# Nanobody substitutions against a CENP-V/GFA domain protein

The target is a CENP-V/GFA domain-containing protein from leotiomyceta, possibly just one domain of it.

Target sequence: MLGSGNHVCGNVSFVFSGEPAMTALCHCMDCQKWSGSAFSSNVAVPTAQFSVTKGLPRNPETGPELEFLAKNIVFSFVVPEGMPGITQIKTGSLQETNIPIAAEIFVTRRREYVSPVAGAIQASEML

Starting nanobody, numbered sequentially like the target: DVQLQASGGGSVQAGGSLRLSCVASQNVSKMLALGWYRQVPGSQRERVALILNKFDIYAGSVEGRFTISRDNAKNSIYLQMNNLKPEDSAVYYCRALSDRSYWGQGTQVTVSS

In silico complex, binder last:
């Protein structure tokens, strides 16, 4: 699989290759608050198969303007604490829109207006 | 309900090897994630290794020394631990995640200098 995406501001772009390690919706309260949505939607890929093609993820020399954008906008990707070697891409940042969801986690927090994704594993806990 | 039985712990000198085993009562091939965790008294349980789809993920402190694997035919999960160090001493727990986490009872690993 070969994919690409960008942040809505246009200042950060990326590509990834290979099969995702996981595709999941997270319904936890932190993800709801962080995203301003019913859930976060994620594609986890090995960091070795992920590359930023435009923009600077963090730059101390230009930091105030880039840090302001990062603090005031939804991140397109993160490297999760506790999973070194994995990059989580927020699926709303992807060019590809047709990626199957394999799992939903923290499903006890699912908002009542959202139906379960058919065929996805339904888990009450995190990975 | 999934039951996990962990084994293979023991005492070994630094630089030695141990292989942990965990037998599940149900198909490990249907689990969202499979892993090994460890805990020393007074500390939180920490993730050591995780199988996520086709990928193995390791804590930095064990990368290159430990190998997680599974055998779907035997409903088993393994942790091969090489070049053991005293700081690897802990109770090791296997985990299988599906609708919830299922944990093994733990197996003690003690590494003497």
């Amino acid at each position: 699989m070969l994919g690409s995406g960008n942040h809505v501001c246009g200042n950060v772009s990326f590509v990834f290759s290979g099969e995702p390690a996981m595709t999941a919706l997270c319904h936890c309260m932190d993800c709801q608050k962080w995203s301003g949505s019913a859930f976060s939607s994620n594609v986890a890929v090995p960091t070795a198969q992920f590359s930023v093609t435009k923009g600077l993820p963090r730059n101390p020399e230009t930091g105030p303007e880039l840090e302001f954008l990062a603090k005031n906008i939804v991140f397109s990707f993160v490297v999760p604490e506790g999973m070194p070697g994995i990059t989580q891409i927020k699926t709303g940042s992807l060019q590809e829109t047709n990626i199957p969801i394999a799992a939903e986690i923290f499903v006890t927090r699912r908002r009542e207006y959202v139906s379960p994704v058919a065929g996805a594993i339904q888990a009450s806990e995190m990975l | 309900d999934v039951q996990l039985q962990a084994s293979g712990g023991g005492s070994v000198q630094a630089g030695g090897s141990l292989r942990l085993s965990c037998v599940a009562s149900q198909n490990v091939s249907k689990m969202l994630a499979l892993g090994w965790y460890r805990q020393v008294p007074g500390s939180q349980r920490e993730r050591v290794a995780l199988i996520l789809n086709k990928f193995d993920i390791y804590a930095g402190s064990v990368e290159g020394r430990f190998t997680i694997s599974r055998d779907n035919a035997k409903n088993s999960i393994y942790l091969q631990m090489n070049n053991l160090k005293p700081e690897d001493s802990a109770v090791y727990y296997c985990r299988a995640l599906s609708d919830r986490s299922y944990w093994g009872q733990g197996t003690q690993v003690t590494v003497s200098s």

All structures and outcomes here are a model's predictions, unverified by measurement.

## Round 1: Position 52

Changing the binder's Leu52 to Ile, in CDR2, leaves binding about as likely, by the model. Leucine rests against the target's Ala21, Met22 and Leu127, while isoleucine keeps only Met22, and the binder's Asn53 lets go of target Pro20 and Ala21. These losses cost surprisingly little. The starting design remains the reference, the best so far and the base for the next substitution.

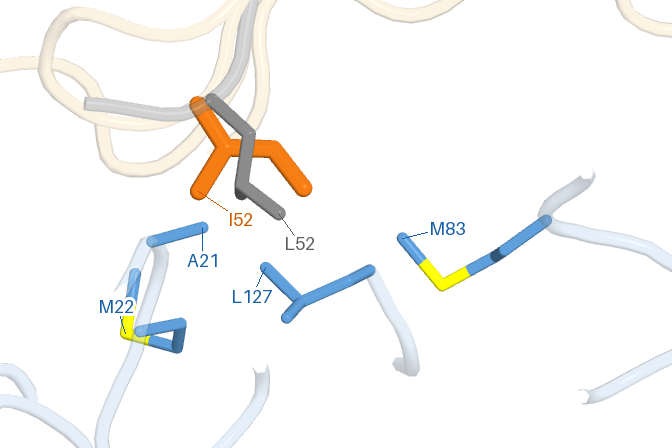
Leu52 to Ile beside target Ala21, Met22, Met83 and Leu127, with the old side chain gray, the new one orange and the target's residues blue. Each close-up shows one of several predicted models, with close polar atoms joined by dashes; the text goes by what most predictions agree on, which may be fewer bonds.

## Round 2: Position 97

Substituting Leu97 to Arg in CDR3 makes the nanobody far less likely to bind, by the model. Leucine lies against Leu127, the target's last residue, and with arginine no reliable complex emerges. A long, charged side chain probably suits this nonpolar contact poorly. Leu97 stays.

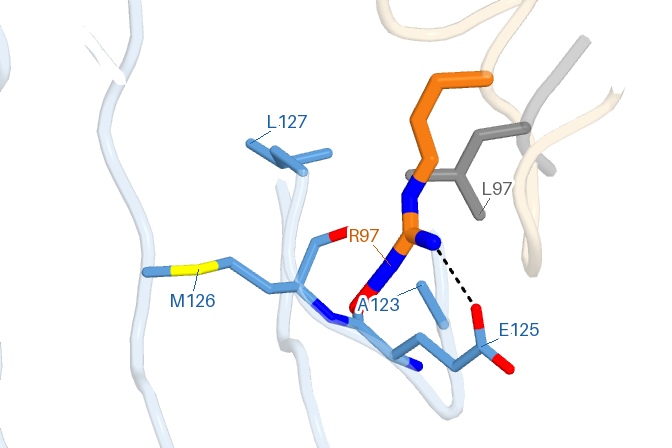
Leu97 to Arg near target Ala123, Glu125, Met126 and Leu127.

## Round 3: Positions 55 and 99

Together, Phe55 to Tyr in CDR2 and Asp99 to Thr in CDR3 barely change the predicted likelihood of binding. Tyrosine keeps the ring's contacts with target Ala21 and Pro46, and also reaches Glu19, hydrogen bonding to its backbone. Threonine preserves the backbone pairing with target Ser124 but loses a further hydrogen bond to that residue. Neither substitution is kept.

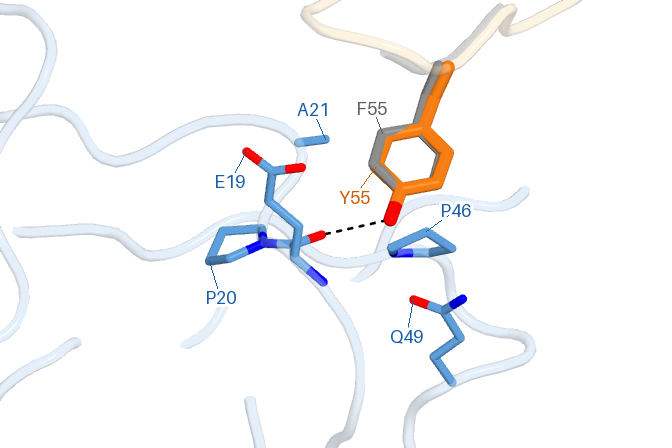
Phe55 to Tyr with target Glu19, Pro20, Ala21, Pro46 and Gln49.

## Round 4: Position 98

With Ser98 to His in CDR3, the design is more likely to bind, by the model. Serine only grazes the target's Ile121, Gln122 and Ala123, whereas histidine settles against Ile121. Its flat ring probably covers nonpolar surface that serine is too short to reach. This design becomes the reference.

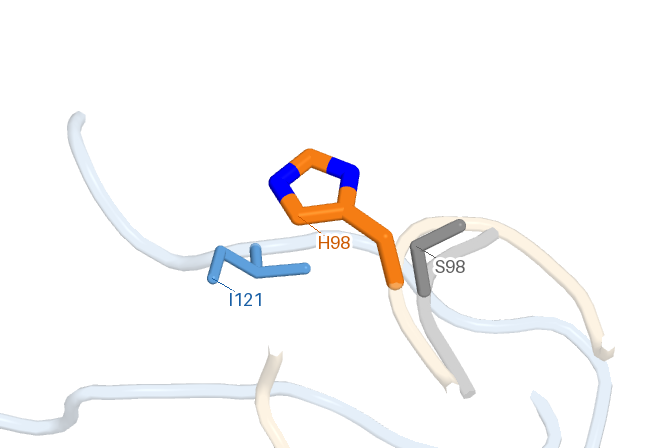
Ser98 to His next to target Ile121.

## Round 5: Positions 32 and 53

Pairing Leu32 to Ile in CDR1 with Asn53 to Arg in CDR2 leaves the model's odds of binding much as they were. Isoleucine retains the target's Met22, Ala103 and Ile121 but loses Leu127. Arginine stays against target Ala21 and trades a hydrogen bond to the Pro20 backbone for a salt bridge with Glu19. The substitutions may each be neutral or may cancel out, and neither carries forward.

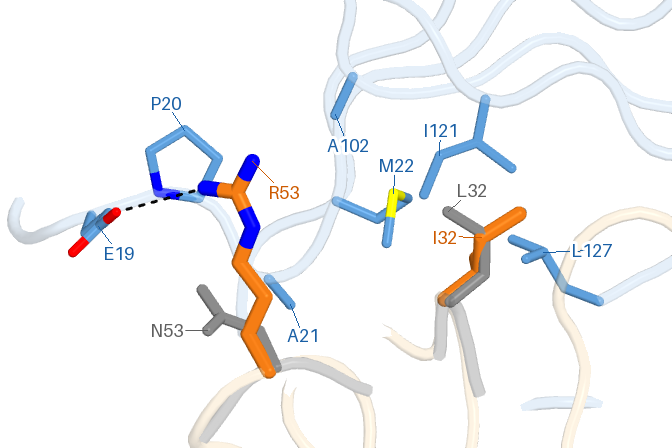
Leu32 to Ile and Asn53 to Arg among target Glu19, Pro20, Ala21, Met22, Ala102, Ile121 and Leu127.

## Round 6: Position 97

Shortening Leu97 to Ala makes binding less likely in the model. Alanine hardly reaches the target's Leu127, and other contacts disappear too: binder Leu32 with target Ala103, binder Arg47 with the target's Gly82 backbone, and the salt bridge from binder Arg95 to target Glu125. Leucine's bulk may help seat the wider interface, and it is retained.

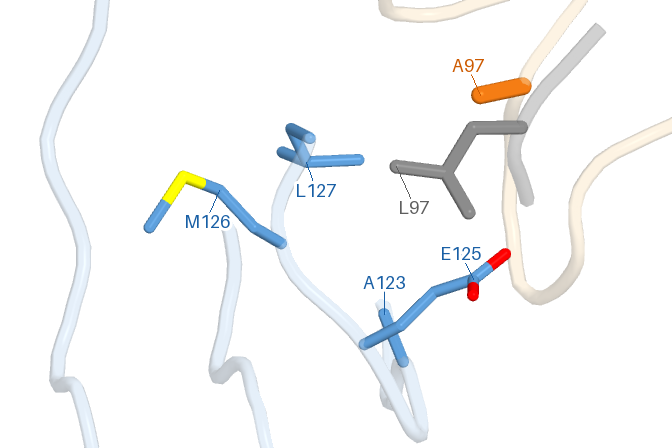
Leu97 to Ala near target Ala123, Glu125, Met126 and Leu127.

## Round 7: Position 99

On its own, Asp99 to Thr is about as likely to bind as the reference, by the model. Both residues pair backbone to backbone with the target's Ser124. Here threonine adds another hydrogen bond to Ser124 and leans on target Gln122, to no clear benefit. The backbone probably does the main work at this position, and Asp99 stays.

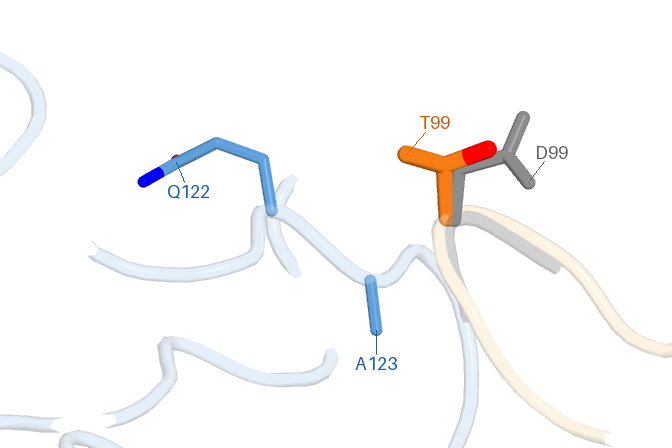
Asp99 to Thr beside target Gln122 and Ala123.

## Round 8: Position 57

The model finds binding no more or less likely after Ile57 to Leu in CDR2. Isoleucine touches the target's Met83 and Ile86, and leucine only Ile86, while the binder's Lys54 gains a salt bridge with target Glu19. This nonpolar patch seems to accept either shape. The reference is unchanged.

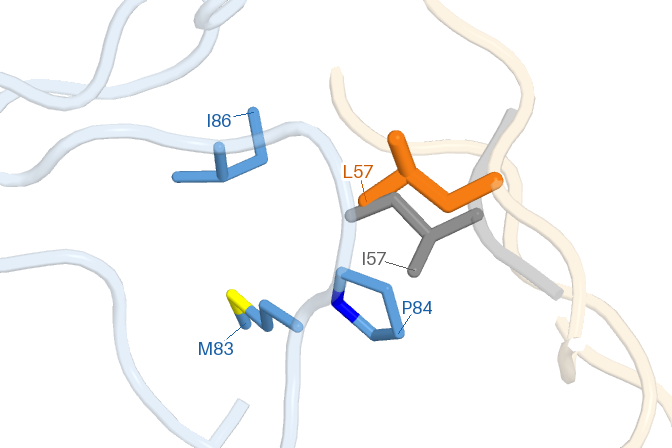
Ile57 to Leu with target Met83, Pro84 and Ile86.

## Round 9: Position 101

After Ser101 to Ile in CDR3, the nanobody is much less likely to bind, by the model. Serine hydrogen bonds to the target's Glu125 through both backbone and side chain. The isoleucine variant has no dependable placement on the target, perhaps because the larger side chain crowds that close approach. It is dropped.

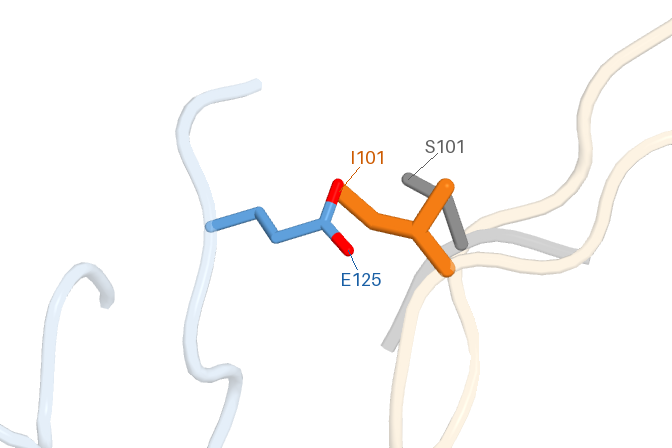
Ser101 to Ile by target Glu125, with the variant laid onto the earlier design's pose.

## Round 10: Position 55

Phe55 to Arg lowers the predicted likelihood of binding. The ring spans the target's Ala21 and Pro46, but arginine holds only Pro46 and makes no salt bridge with nearby Glu19. A flat aromatic face probably covers these small nonpolar residues better than a flexible, charged chain. The reference keeps Phe55.

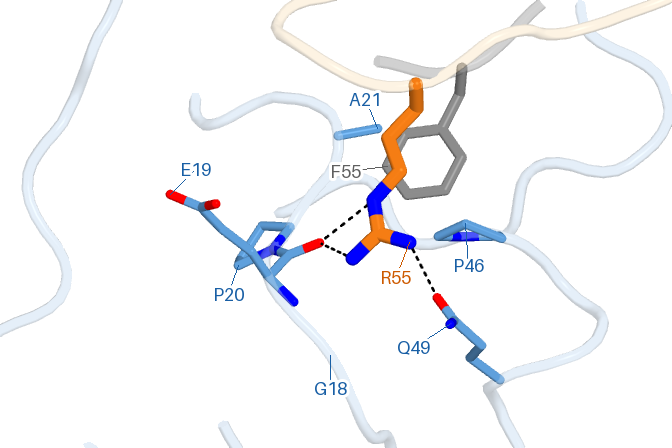
Phe55 to Arg among target Gly18, Glu19, Pro20, Ala21, Pro46 and Gln49.

## Round 11: Position 101

By the model, Ser101 to Phe leaves the design far less likely to bind. Where serine bonds to the target's Glu125, phenylalanine yields no trustworthy complex to inspect. As with isoleucine, a shortage of room is a plausible cause, and the substitution is discarded.

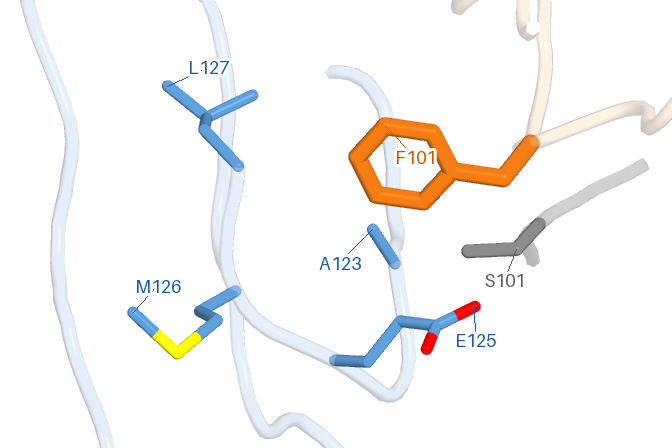
Ser101 to Phe near target Ala123, Glu125, Met126 and Leu127.

## Round 12: Position 52

Enlarging Leu52 to Phe makes the design less likely to bind, by the model. The ring keeps the target's Ala21 and Met22 and gains Met83 and Ile86, but gives up Leu127.

Its neighbours adjust: the binder's Leu50 picks up target Leu127 and its Asn53 bonds to the target's Ala21 backbone. Meanwhile, binder Ile57 loses target Ile86 and binder Arg47 loses its bond to the target's Leu127 backbone. The ring may be taking space at other residues' expense, and Leu52 stays.

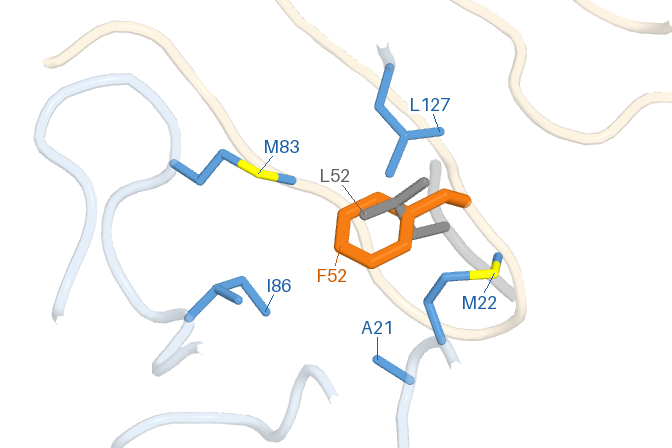
Leu52 to Phe among target Ala21, Met22, Met83, Ile86 and Leu127.

## Round 13: Position 101

Ser101 to Val sharply reduces the modelled likelihood of binding. Serine's hydrogen bonds to target Glu125 give way to a complex that cannot be placed with any certainty. Valine is modest in size, but it branches right beside the backbone, which may already be too much bulk here. The reference stands.

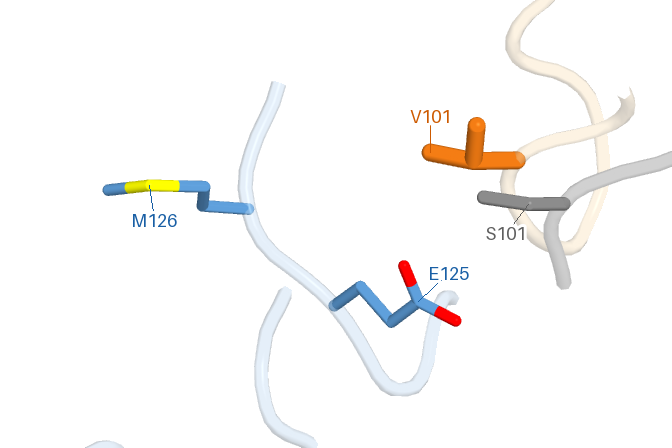
Ser101 to Val beside target Glu125 and Met126.

## Round 14: Position 32

With Leu32 to Phe, binding becomes far less likely, according to the model. Leucine nestles among the target's Met22, Ala103, Ile121 and Leu127, and the phenylalanine variant finds no convincing fit. Since isoleucine was tolerated in round 5's pair, this hydrophobic site probably accepts a leucine-sized residue but lacks space for a ring. Leu32 is kept.

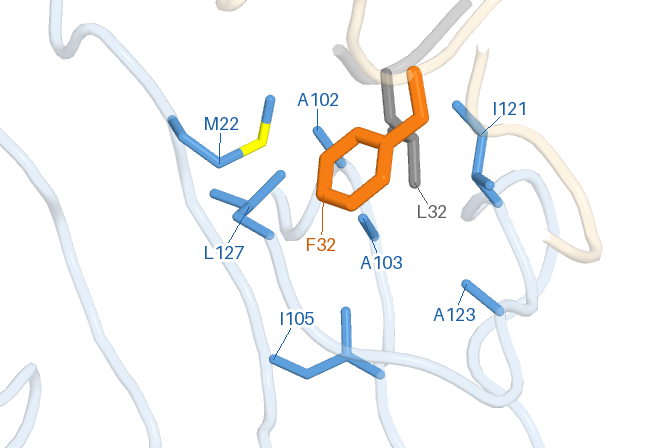
Leu32 to Phe surrounded by target Met22, Ala102, Ala103, Ile105, Ile121, Ala123 and Leu127.

## Round 15: Position 97

Swapping Leu97 to Ile gives a nanobody that is less likely to bind, by the model. Both side chains rest on the target's Leu127, so the contacts do not explain the drop. With arginine and alanine also faring worse, the position seems to prefer leucine's particular shape. Leu97 remains.

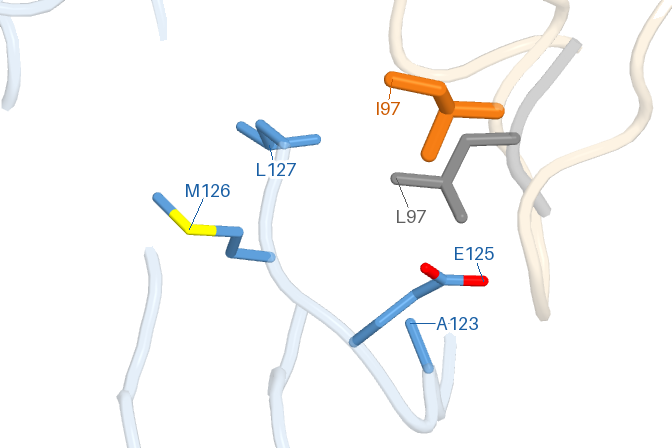
Leu97 to Ile near target Ala123, Glu125, Met126 and Leu127.

## Round 16: Positions 52 and 58

Combining Leu52 to Phe with Tyr58 to His, both in CDR2, makes binding less likely by the model's estimate. Phe52 again exchanges the target's Leu127 for Met83 and Ile86, while tyrosine and histidine alike only skim target Pro84. Phe52 was unfavorable alone, so it probably explains the decline, and histidine does not rescue it. Both are set aside.

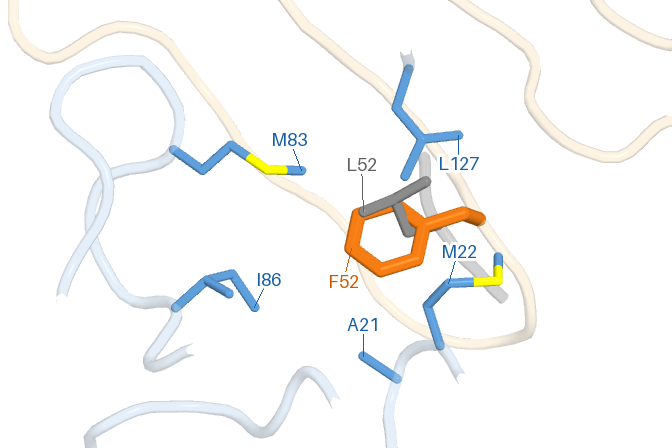
Leu52 to Phe with target Ala21, Met22, Met83, Ile86 and Leu127.

## Round 17: Positions 55 and 57

A design carrying Phe55 to Tyr and Ile57 to Phe is more likely to bind, by the model. Tyr55 keeps the target's Ala21 and Pro46, and adds contact with Glu19 and a hydrogen bond to its backbone. Phe57 leaves target Met83, holds Ile86 and extends to Ala21, Pro46 and Gly85. The binder's Asn53 gains a hydrogen bond to target Glu19, while its Arg47 loses one to the target's Gly82 backbone.

The rings plausibly form a broad cover over this largely nonpolar surface. Neither was tried alone, so the credit belongs to the pair, and both enter the new reference.

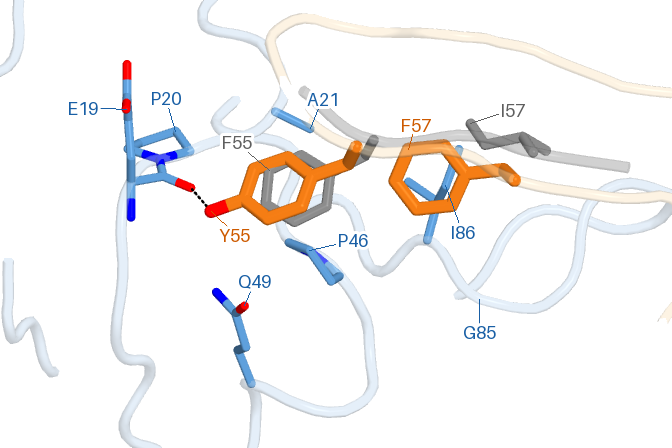
Phe55 to Tyr and Ile57 to Phe against target Glu19, Pro20, Ala21, Pro46, Gln49, Gly85 and Ile86.

## Round 18: Position 95

The model rates the design less likely to bind after Arg95 to Ile in CDR3. Arginine forms a salt bridge with the target's Glu125 and hydrogen bonds to the backbone of Met126 and Leu127, whereas isoleucine makes no lasting contact. Binder Ala33 gains target Leu127, but binder Asn53 loses its bond to target Glu19. The target's acidic tail appears to favor a long, positive hydrogen bond donor, so Arg95 stays.

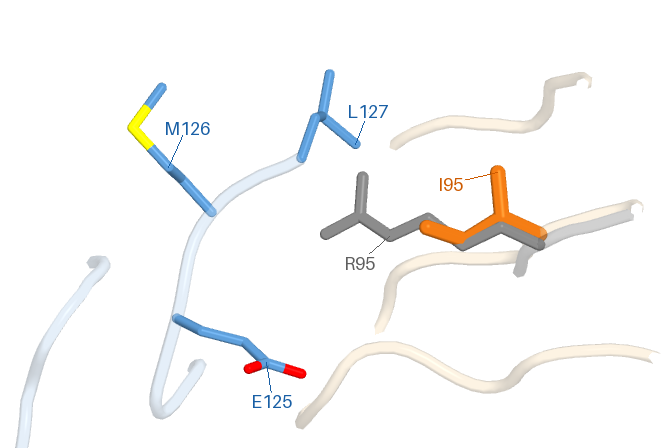
Arg95 to Ile beside target Glu125, Met126 and Leu127.

## Round 19: Position 101

Trimming Ser101 to Ala makes the nanobody more likely to bind, by the model. Alanine keeps the backbone hydrogen bond to the target's Glu125 and replaces the hydroxyl's bond with a snug contact. The binder's Leu97 now also touches target Ala123 and Glu125, and its Ala33 meets target Leu127.

The hydroxyl thus appears dispensable, which points to bulk as the trouble with isoleucine, phenylalanine and valine. A smaller residue may let CDR3 sit closer. This design becomes the reference.

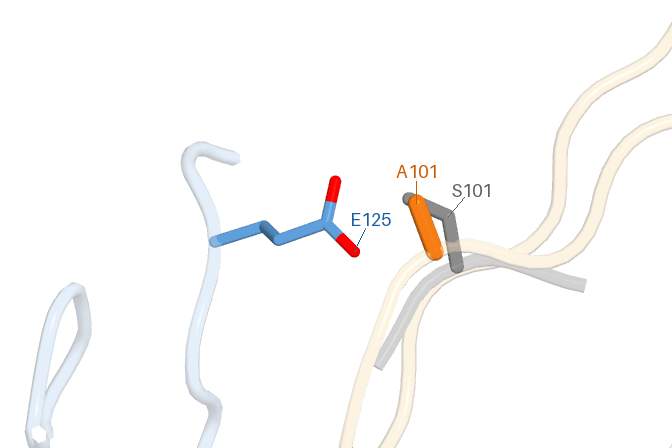
Ser101 to Ala next to target Glu125.

## What the predictions favor

The best design overall carries Phe55 to Tyr, Ile57 to Phe, Ser98 to His and Ser101 to Ala. By the model, it is far more likely to bind than the starting nanobody, and its interface is predicted with confidence.

Final nanobody: DVQLQASGGGSVQAGGSLRLSCVASQNVSKMLALGWYRQVPGSQRERVALILNKYDFYAGSVEGRFTISRDNAKNSIYLQMNNLKPEDSAVYYCRALHDRAYWGQGTQVTVSS

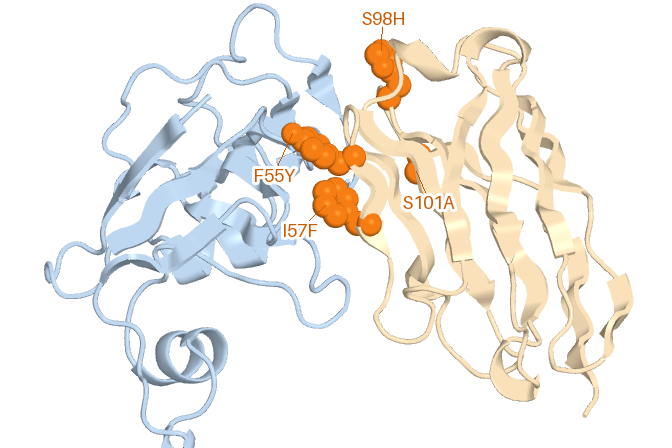
The final complex, with the target pale blue, the binder pale orange and the side chains that differ from the start as orange spheres.

Along the target's tail, from Ile121 to Leu127, the predictions favor a closely fitted CDR3. That means arginine at binder position 95 to bond with the target's backbone, leucine at 97 against target Leu127, histidine at 98 on target Ile121 and a tiny alanine at 101 beside target Glu125. Position 99 pairs with target Ser124 through its backbone and accepts aspartate or threonine.

On the neighbouring surface, they favor tyrosine at binder position 55 together with phenylalanine at 57, covering the target's Ala21, Pro46 and Ile86, while the binder's Asn53 and Lys54 offer polar partners to target Glu19. Binder positions 32 and 52, by the target's Met22 and Ala21, suit leucine-sized aliphatic residues.

The substitutions to avoid, by these predictions, are phenylalanine at 32 or 52, arginine at 55, isoleucine at 95, any of the tested replacements for Leu97, and branched or bulky side chains at 101.